# Side-chain replacements in a minibinder against an Olleya lipocalin family protein

The target was a lipocalin family protein from Olleya.

Target sequence: MKKLTLVFSLFSLILFSCGNDDDNGDSITQDPFIATWQYYKYFEDGTEIVLEDCETQSTFQVFENGDFMSTFYELDTNDDCQIEGTTNGTWENVGNGFYSTTFDGETVTSEVHFDGNTLYFEDVDGGITYRDVYIKI

Starting binder sequence: QEELEKEYLESVERIKKEFQEELKALKEAARKAEAAGEATPEVRRRVNILPGSIIQKYMRRLRAAKREYRRKRKEEKEKLEQ

This is the structural model for those sequences.
Amino acid sequence: MKKLTLVFSLFSLILFSCGNDDDNGDSITQDPFIATWQYYKYFEDGTEIVLEDCETQSTFQVFENGDFMSTFYELDTNDDCQIEGTTNGTWENVGNGFYSTTFDGETVTSEVHFDGNTLYFEDVDGGITYRDVYIKI
Amino acid sequence: QEELEKEYLESVERIKKEFQEELKALKEAARKAEAAGEATPEVRRRVNILPGSIIQKYMRRLRAAKREYRRKRKEEKEKLEQ
Repeated sequence: MKKLTLVFSLFSLILFSCGNDDDNGDSITQDPFIATWQYYKYFEDGTEIVLEDCETQSTFQVFENGDFMSTFYELDTNDDCQIEGTTNGTWENVGNGFYSTTFDGETVTSEVHFDGNTLYFEDVDGGITYRDVYIKI
Repeated sequence: QEELEKEYLESVERIKKEFQEELKALKEAARKAEAAGEATPEVRRRVNILPGSIIQKYMRRLRAAKREYRRKRKEEKEKLEQ
């Protein structure tokens, strides 16, 4: 199946990993990652790049039972809003702000930064800092 | 226009190929470190776990290619309507 790019291109990119020996003391109430998160804002070097309305329909859900699912939307080449891809997998809190997801046998790990009712992840590529922000709904 | 679309699809395939090559190189580097007895717990995690930053890089490149194609197609359409 040559649709690996769709699976790879979904919200699995914001997450990965697992199997770390360090069980980093989850809160006895509930992991803050457990919620439905909606794509909210995007920044390059601190400058907001305004998302298309289509893109803000993108969500991912983190379930208490360890399941993870996402739906990503993007304008197609005809400017019509389409589902770019979906994923179903699992997640794990691996400690120190790091979370993992596993999809199709691949595990991805990312640092998640919580800020009130939002979270973001961030990476640097080519000297530019990229930030994707999600809001709890 | 078919020429613009072909260029876009070739860009997508090139980006996908580069991603697969970078993943392969990452896994090979981690394997070599382990074989040389230099594998730390962090290195072992990288062999089996992909850093999200690599995936984000290639996702952004795919988005950029699509945006560029949409921009060029719009410009070409506007020229034909003149």

All structures and outcomes here came from computational prediction, not laboratory measurement.

## Trial 1

Together, K27R, M59I and R70H were predicted to be harmful, and the parent sequence was kept. Binder Arg70 had rested against target Leu75 and Thr77 and formed a salt bridge with Asp79, whereas Lys27 and Met59 only grazed the target. Shorter, mostly uncharged histidine may have failed to replace arginine, but the variant could not be placed reliably enough to tell.

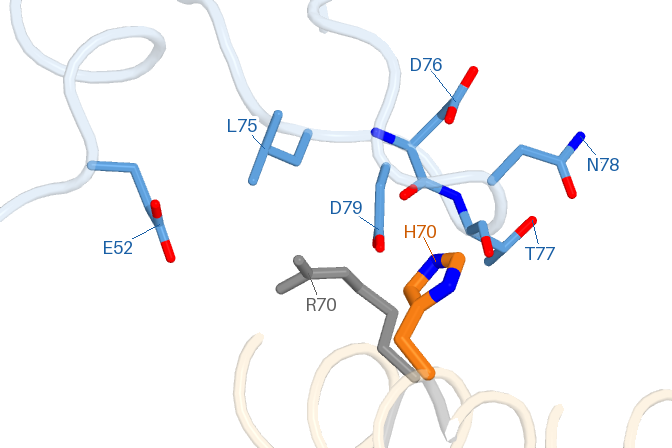
R70H near target Leu75, Thr77 and Asp79, with the variant overlaid on the earlier pose (old side chain gray, new orange, target blue). These views use one predicted model apiece and draw its polar contacts as dashes; only those that persist from model to model count as bonds in the text.

## Trial 2

Q56R with Y69F was predicted to improve binding, and both were carried forward. Binder Gln56 had made only glancing contacts. Arg56 hydrogen-bonded to target Ser110, packed against Phe121 and paired with Asp123, while position 69 stayed against target Thr77. Arginine's reach and charge offered the likelier explanation, although neither replacement was tested alone.

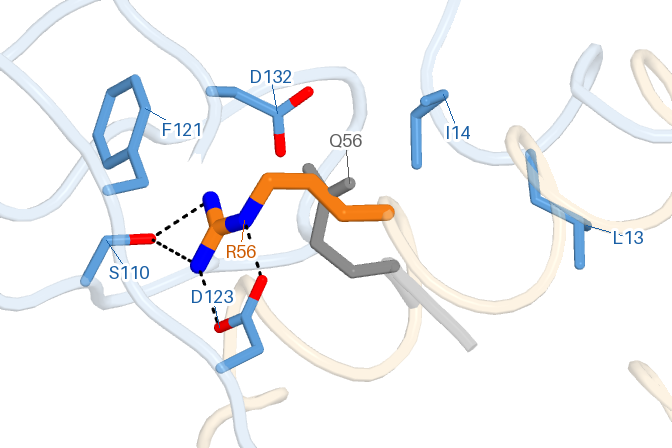
Q56R with target Ser110, Phe121 and Asp123.

## Trial 3

For F19A and R73N the predicted effect was negative, so neither was retained. Binder Ala19 lost most of phenylalanine's contact with target Leu10. Asn73, short and neutral, gave up arginine's salt bridge to target Asp79 and its hydrogen bond to the Thr77 backbone. The two losses may have added up.

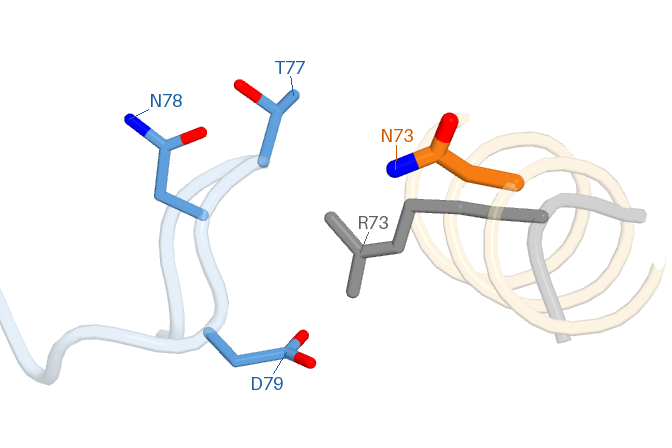
R73N with target Thr77, Asn78 and Asp79.

## Trial 4

The variant carrying A29E and P51L was predicted to bind more tightly and became the parent sequence. Binder position 29 made no lasting contact in either form, but Leu51 packed against target Val108, which proline had only brushed. The binder shifted, and its Asn48 settled along the target's Thr107–Thr109 strand, forming a backbone hydrogen bond with Thr109. Leucine's larger nonpolar surface plausibly helped.

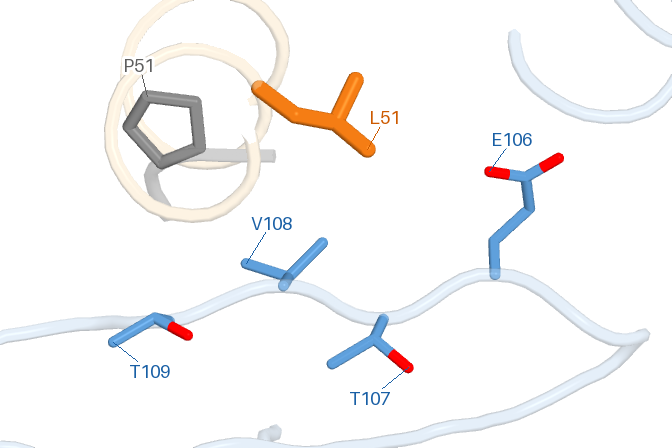
P51L beside target Thr107, Val108 and Thr109.

## Trial 5

R45V and I55S were predicted to be harmless but no improvement, leaving the parent sequence in place. Binder Val45 lost arginine's hydrogen bond to the target Val94 backbone, and Ser55 lost isoleucine's packing against target Leu10 and Leu13. The binder repositioned, and those contacts appeared dispensable.

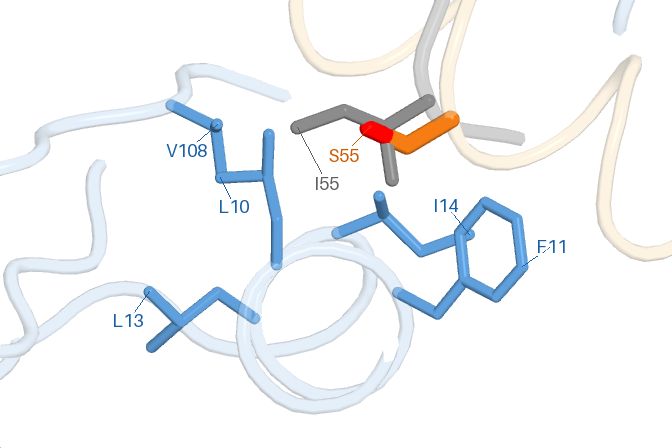
I55S with target Leu10, Phe11 and Leu13.

## Trial 6

L23F plus I49V scored about level with the parent sequence and was set aside. Binder position 23 traded packing on target Leu6 for a faint contact with Glu106. Val49 preserved isoleucine's contacts with target Phe98 and Thr109, suggesting that a smaller branched side chain sufficed.

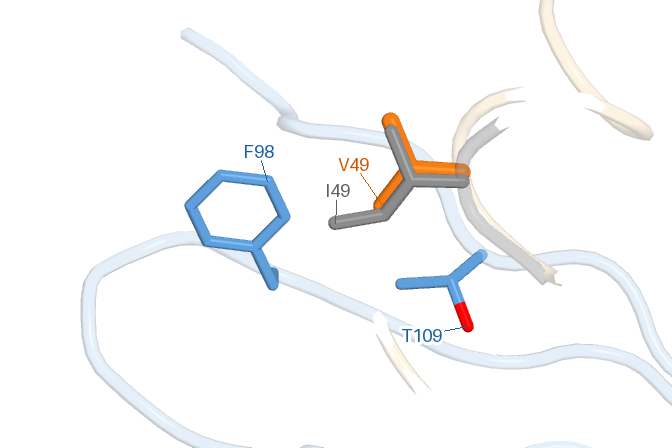
I49V with target Phe98 and Thr109.

## Trial 7

The predicted effect of I55L, M59V and L62M was neutral, and none was kept. All three binder positions lost contact with the target's hydrophobic N-terminal stretch around Leu10. As the binder moved, its Arg60 gained a salt bridge to target Asp125 and its Arg63 met Glu74, perhaps compensating.

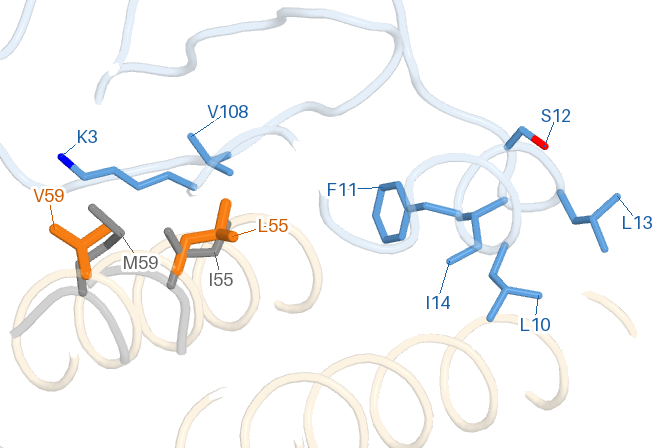
I55L and M59V with target Leu10, Phe11, Leu13, Ile14 and Val108.

## Trial 8

R45D and Y58V were predicted to leave binding essentially unchanged and were not adopted. Neither new binder residue held a contact, so the hydrogen bond to target Val94 and a light touch on Leu10 disappeared. Even charge reversal seemed tolerable at position 45.

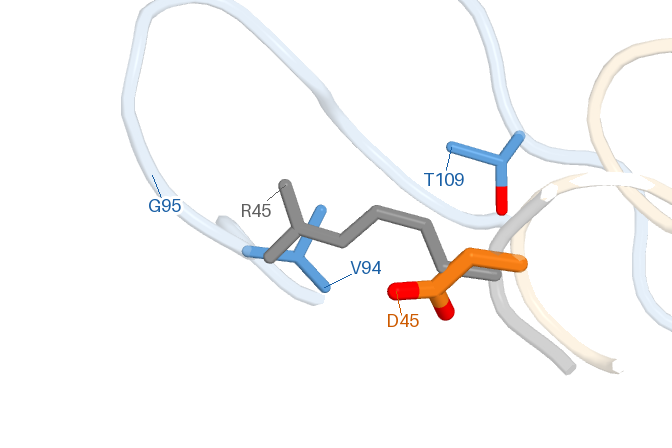
R45D near target Val94, Gly95 and Thr109.

## Trial 9

With F19H and K57Y, the design was neither superior nor inferior by the score, and the parent sequence stood. In a shifted pose, binder His19 lacked phenylalanine's packing against target Val7 and Leu10. Tyr57 lay against target Asp125 as lysine had, so that contact apparently needed no positive charge.

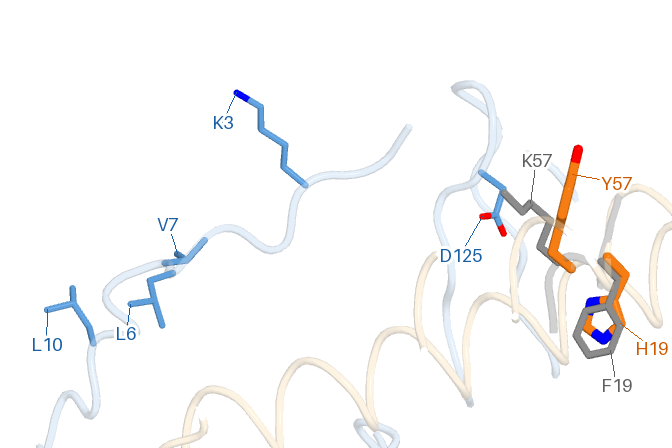
F19H and K57Y with target Val7, Leu10 and Asp125.

## Trial 10

F69Y and R73M, predicted to be harmless, did not displace the parent sequence. Either aromatic ring at binder position 69 packed against target Thr77. Met73 lost arginine's bonds to target Thr77 and Asp79 without evident cost, so losing those bonds was unlikely to explain trial 3 by itself.

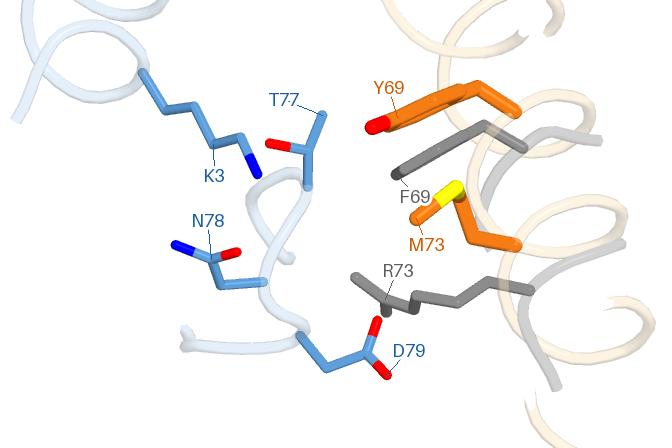
F69Y and R73M with target Thr77, Asn78 and Asp79.

## Trial 11

Combining Q20M with R45V had little predicted effect, and both were dropped. Binder Met20 lost glutamine's contact with target Leu4, and Val45 again could not supply the hydrogen bond to target Val94. Both contacts seemed peripheral.

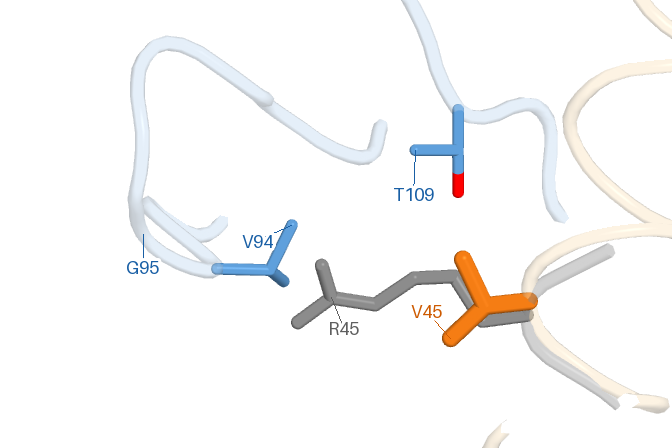
R45V near target Val94, Gly95 and Thr109.

## Trial 12

K24W and R45L were predicted neither to improve nor to impair binding, so the parent sequence remained. Binder position 24 had no persistent partner before or after. As the binder shifted, Leu45 exchanged the hydrogen bond to target Val94 for packing on Thr109, a new contact that brought no net benefit.

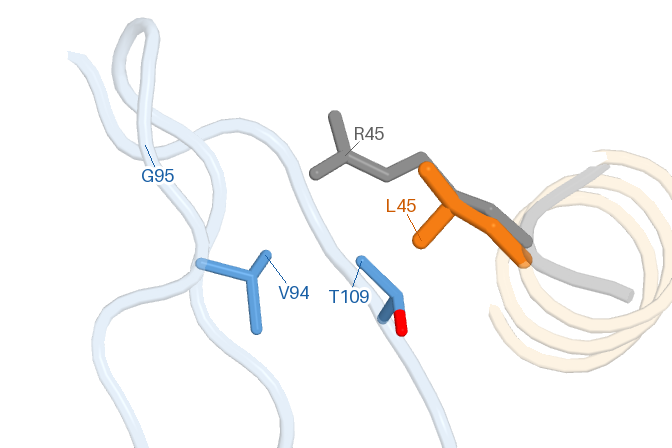
R45L with target Val94, Gly95 and Thr109.

## Trial 13

The F19K and R63K variant was predicted to bind about as tightly as the parent sequence and was not retained. Binder Lys19 left target Val7 and Leu10. In the altered pose, Lys63 replaced arginine's bonds to target Tyr39 and Asp132 with a salt bridge to Glu74. This acidic surface apparently offered a positive side chain alternative partners.

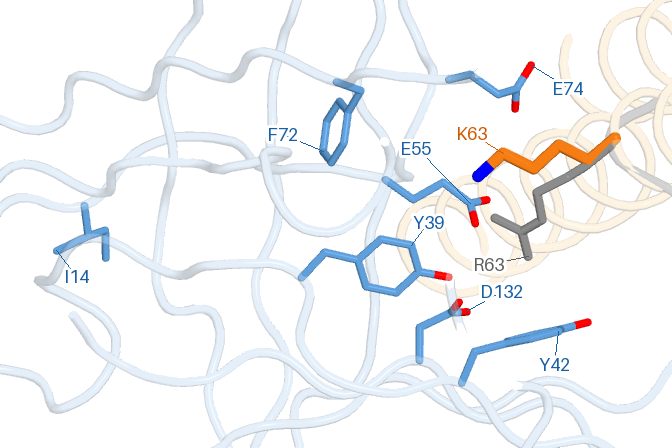
R63K among target Tyr39, Glu74 and Asp132.

## Trial 14

S53Q and K66L were predicted to be helpful and entered the parent sequence. Binder Gln53, like serine, only skimmed target Asp123. Leu66 surrendered lysine's salt bridges to target Glu74 and Glu84 and its hydrogen bond to the Leu75 backbone, packing against Glu74 and Leu75 instead. The binder shifted, bringing its Arg67 against target Ile49. Nonpolar packing may have outweighed the lost ion pairs, which must compete with water.

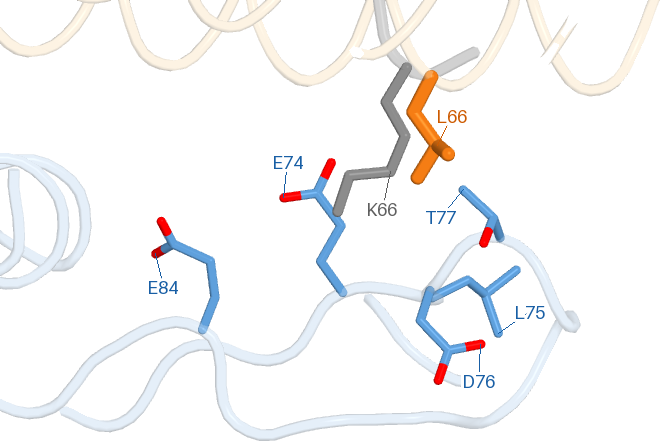
K66L with target Glu74, Leu75 and Glu84.

## Trial 15

E5L, L62K and L66M gave a design superior by the score, and all three were kept. Binder Leu5 packed against target Thr77 where glutamate had hydrogen-bonded. Lys62 abandoned leucine's contact with target Phe8 and paired with Glu74 and Glu84, the former partners of binder Lys66. Flexible Met66 lay along target Leu75, Asp76 and Thr77. Charge pairing and packing now came from positions one helical turn apart, a plausible advantage, though individual contributions were unresolved.

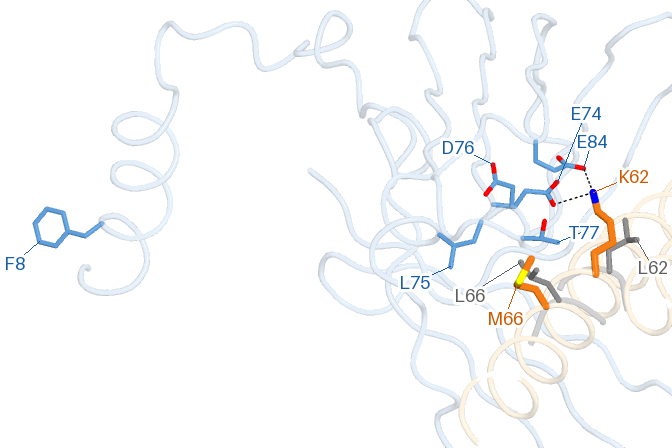
L66M and L62K with target Glu74, Leu75, Asp76, Thr77 and Glu84.

## Trial 16

For G52A with M59K the predicted effect was negligible, and the parent sequence was unchanged. The methyl group of binder Ala52 packed against target Val108, which glycine had scarcely reached. Lys59 lost methionine's packing on target Phe72 and only approached Glu84. Gain and loss may have cancelled.

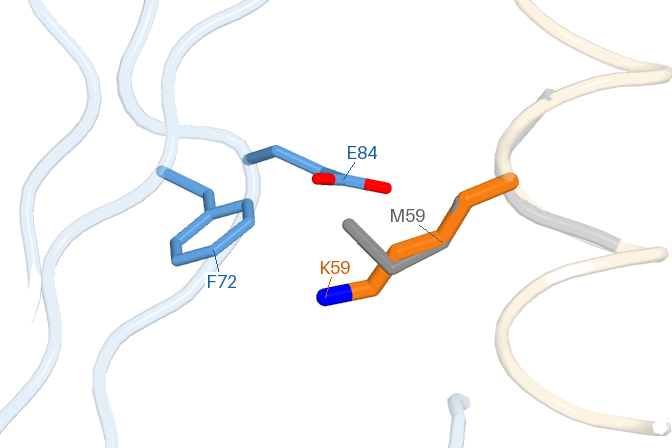
M59K near target Phe72 and Glu84, with the old binder overlaid on the new pose.

## Trial 17

K27N, G52I and R60Y were predicted to impair binding and were discarded. Binder Asn27 lost lysine's salt bridge to target Glu106, while bulky Ile52 met Val108. Tyr60 packed against target Tyr42 and Tyr130 and hydrogen-bonded to Asp123 and Asp132, but lacked arginine's salt bridges to Asp123 and Asp125. The binder also shifted, separating its Lys62 from target Glu74. The new contacts probably failed to repay the lost charge pairing.

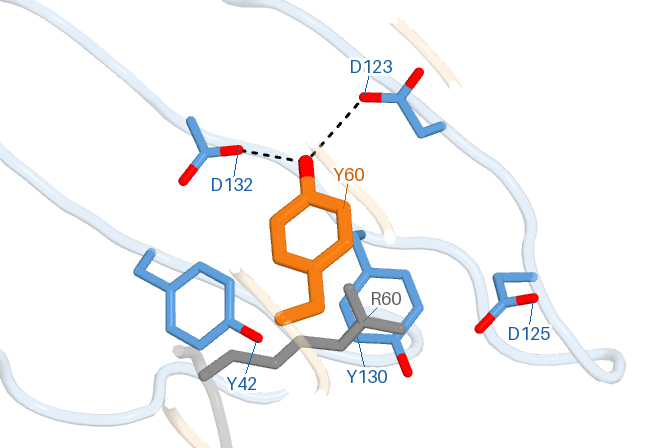
R60Y among target Tyr42, Asp123, Asp125, Tyr130 and Asp132.

## Trial 18

With L51S, R67D and R70K, the design was predicted to bind more weakly, so the parent sequence was kept. Small, polar Ser51 on the binder lost leucine's packing against target Val108. Asp67 lost arginine's contacts with target Glu44 and Ile49 and brought negative charge toward an acidic surface. Lys70 still paired with target Glu52 but no longer reached Asp79 or Leu75. Any of these losses could have contributed.

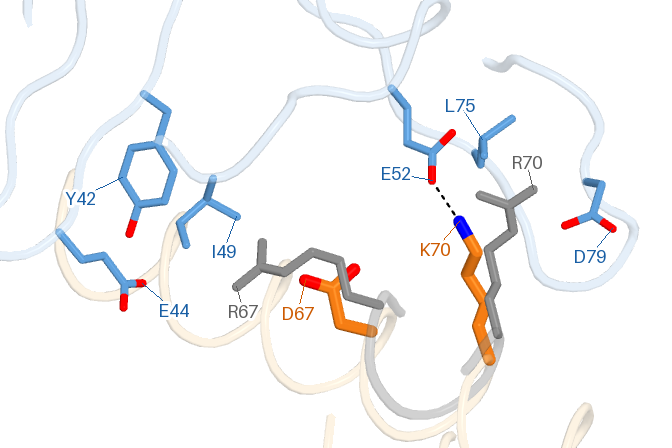
R70K and R67D with target Glu44, Ile49, Glu52, Leu75 and Asp79.

## Trial 19

The predicted effect of I49R, Q53D and R73E was negative, and none was adopted. Binder Arg49 maintained isoleucine's packing against target Phe98 and Thr109, but Asp53 put a like charge beside target Asp123. Glu73 lost arginine's bonds to target Thr77 and Asp79. Since methionine had been tolerated at position 73, the added negative charges were more plausible causes than those missing bonds alone.

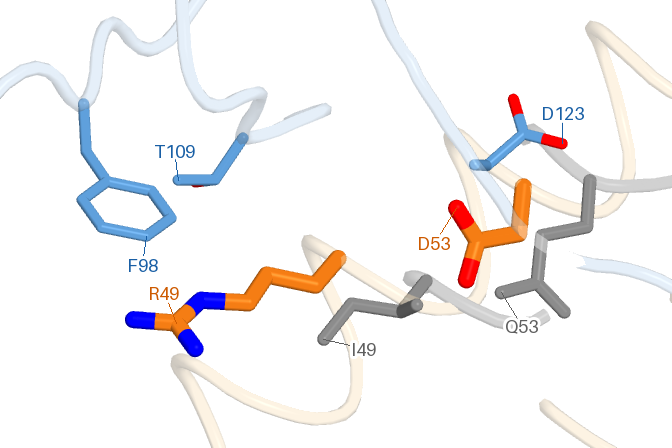
I49R and Q53D with target Phe98, Thr109 and Asp123.

## The best design

The trial 15 variant was the best overall. It was far superior to the starting design by the score, and its interface was predicted with confidence.

Final binder sequence: QEELLKEYLESVERIKKEFQEELKALKEEARKAEAAGEATPEVRRRVNILLGQIIRKYMRRKRAAMREFRRKRKEEKEKLEQ

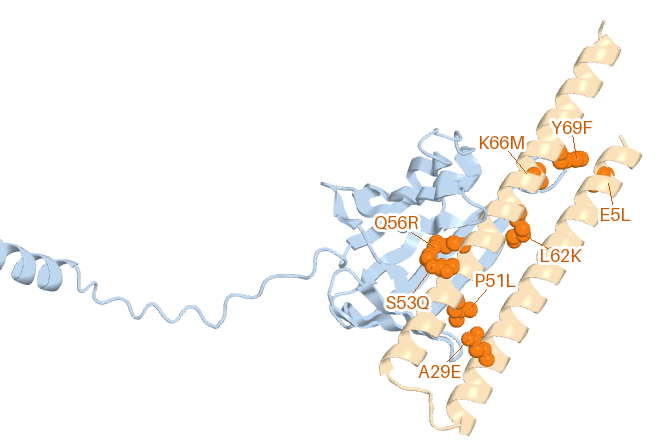
The final complex, with the target pale blue, the binder pale orange and side chains differing from the start shown as orange spheres.

## What the target wants from a binder

The predictions favored long, positive side chains along the binder's second helix. Arg56 and Arg60 engaged the target's Asp123 and Asp125 region, Lys62 paired with Glu74 and Glu84, Arg63 with Asp132, Arg67 with Glu44, and Arg70 with Glu52 and Asp79. Lysine also served at position 63.

They also favored nonpolar packing at either end. Binder Leu51 met target Val108, and isoleucine or valine at 49 met Phe98 and Thr109, beside the backbone hydrogen bond from binder Asn48. Around target Leu75–Thr77, the preferred binder residues were methionine at 66, leucine at 5 and an aromatic ring at 69. Position 45 was permissive, and binder contacts with the target's N-terminal stretch appeared largely expendable.

The predictions argued against acidic residues at binder positions 53, 67 and 73, serine at 51, and giving up arginine at 60 or 70. Because replacements were always tested in groups, these preferences remained inferences about the individual positions.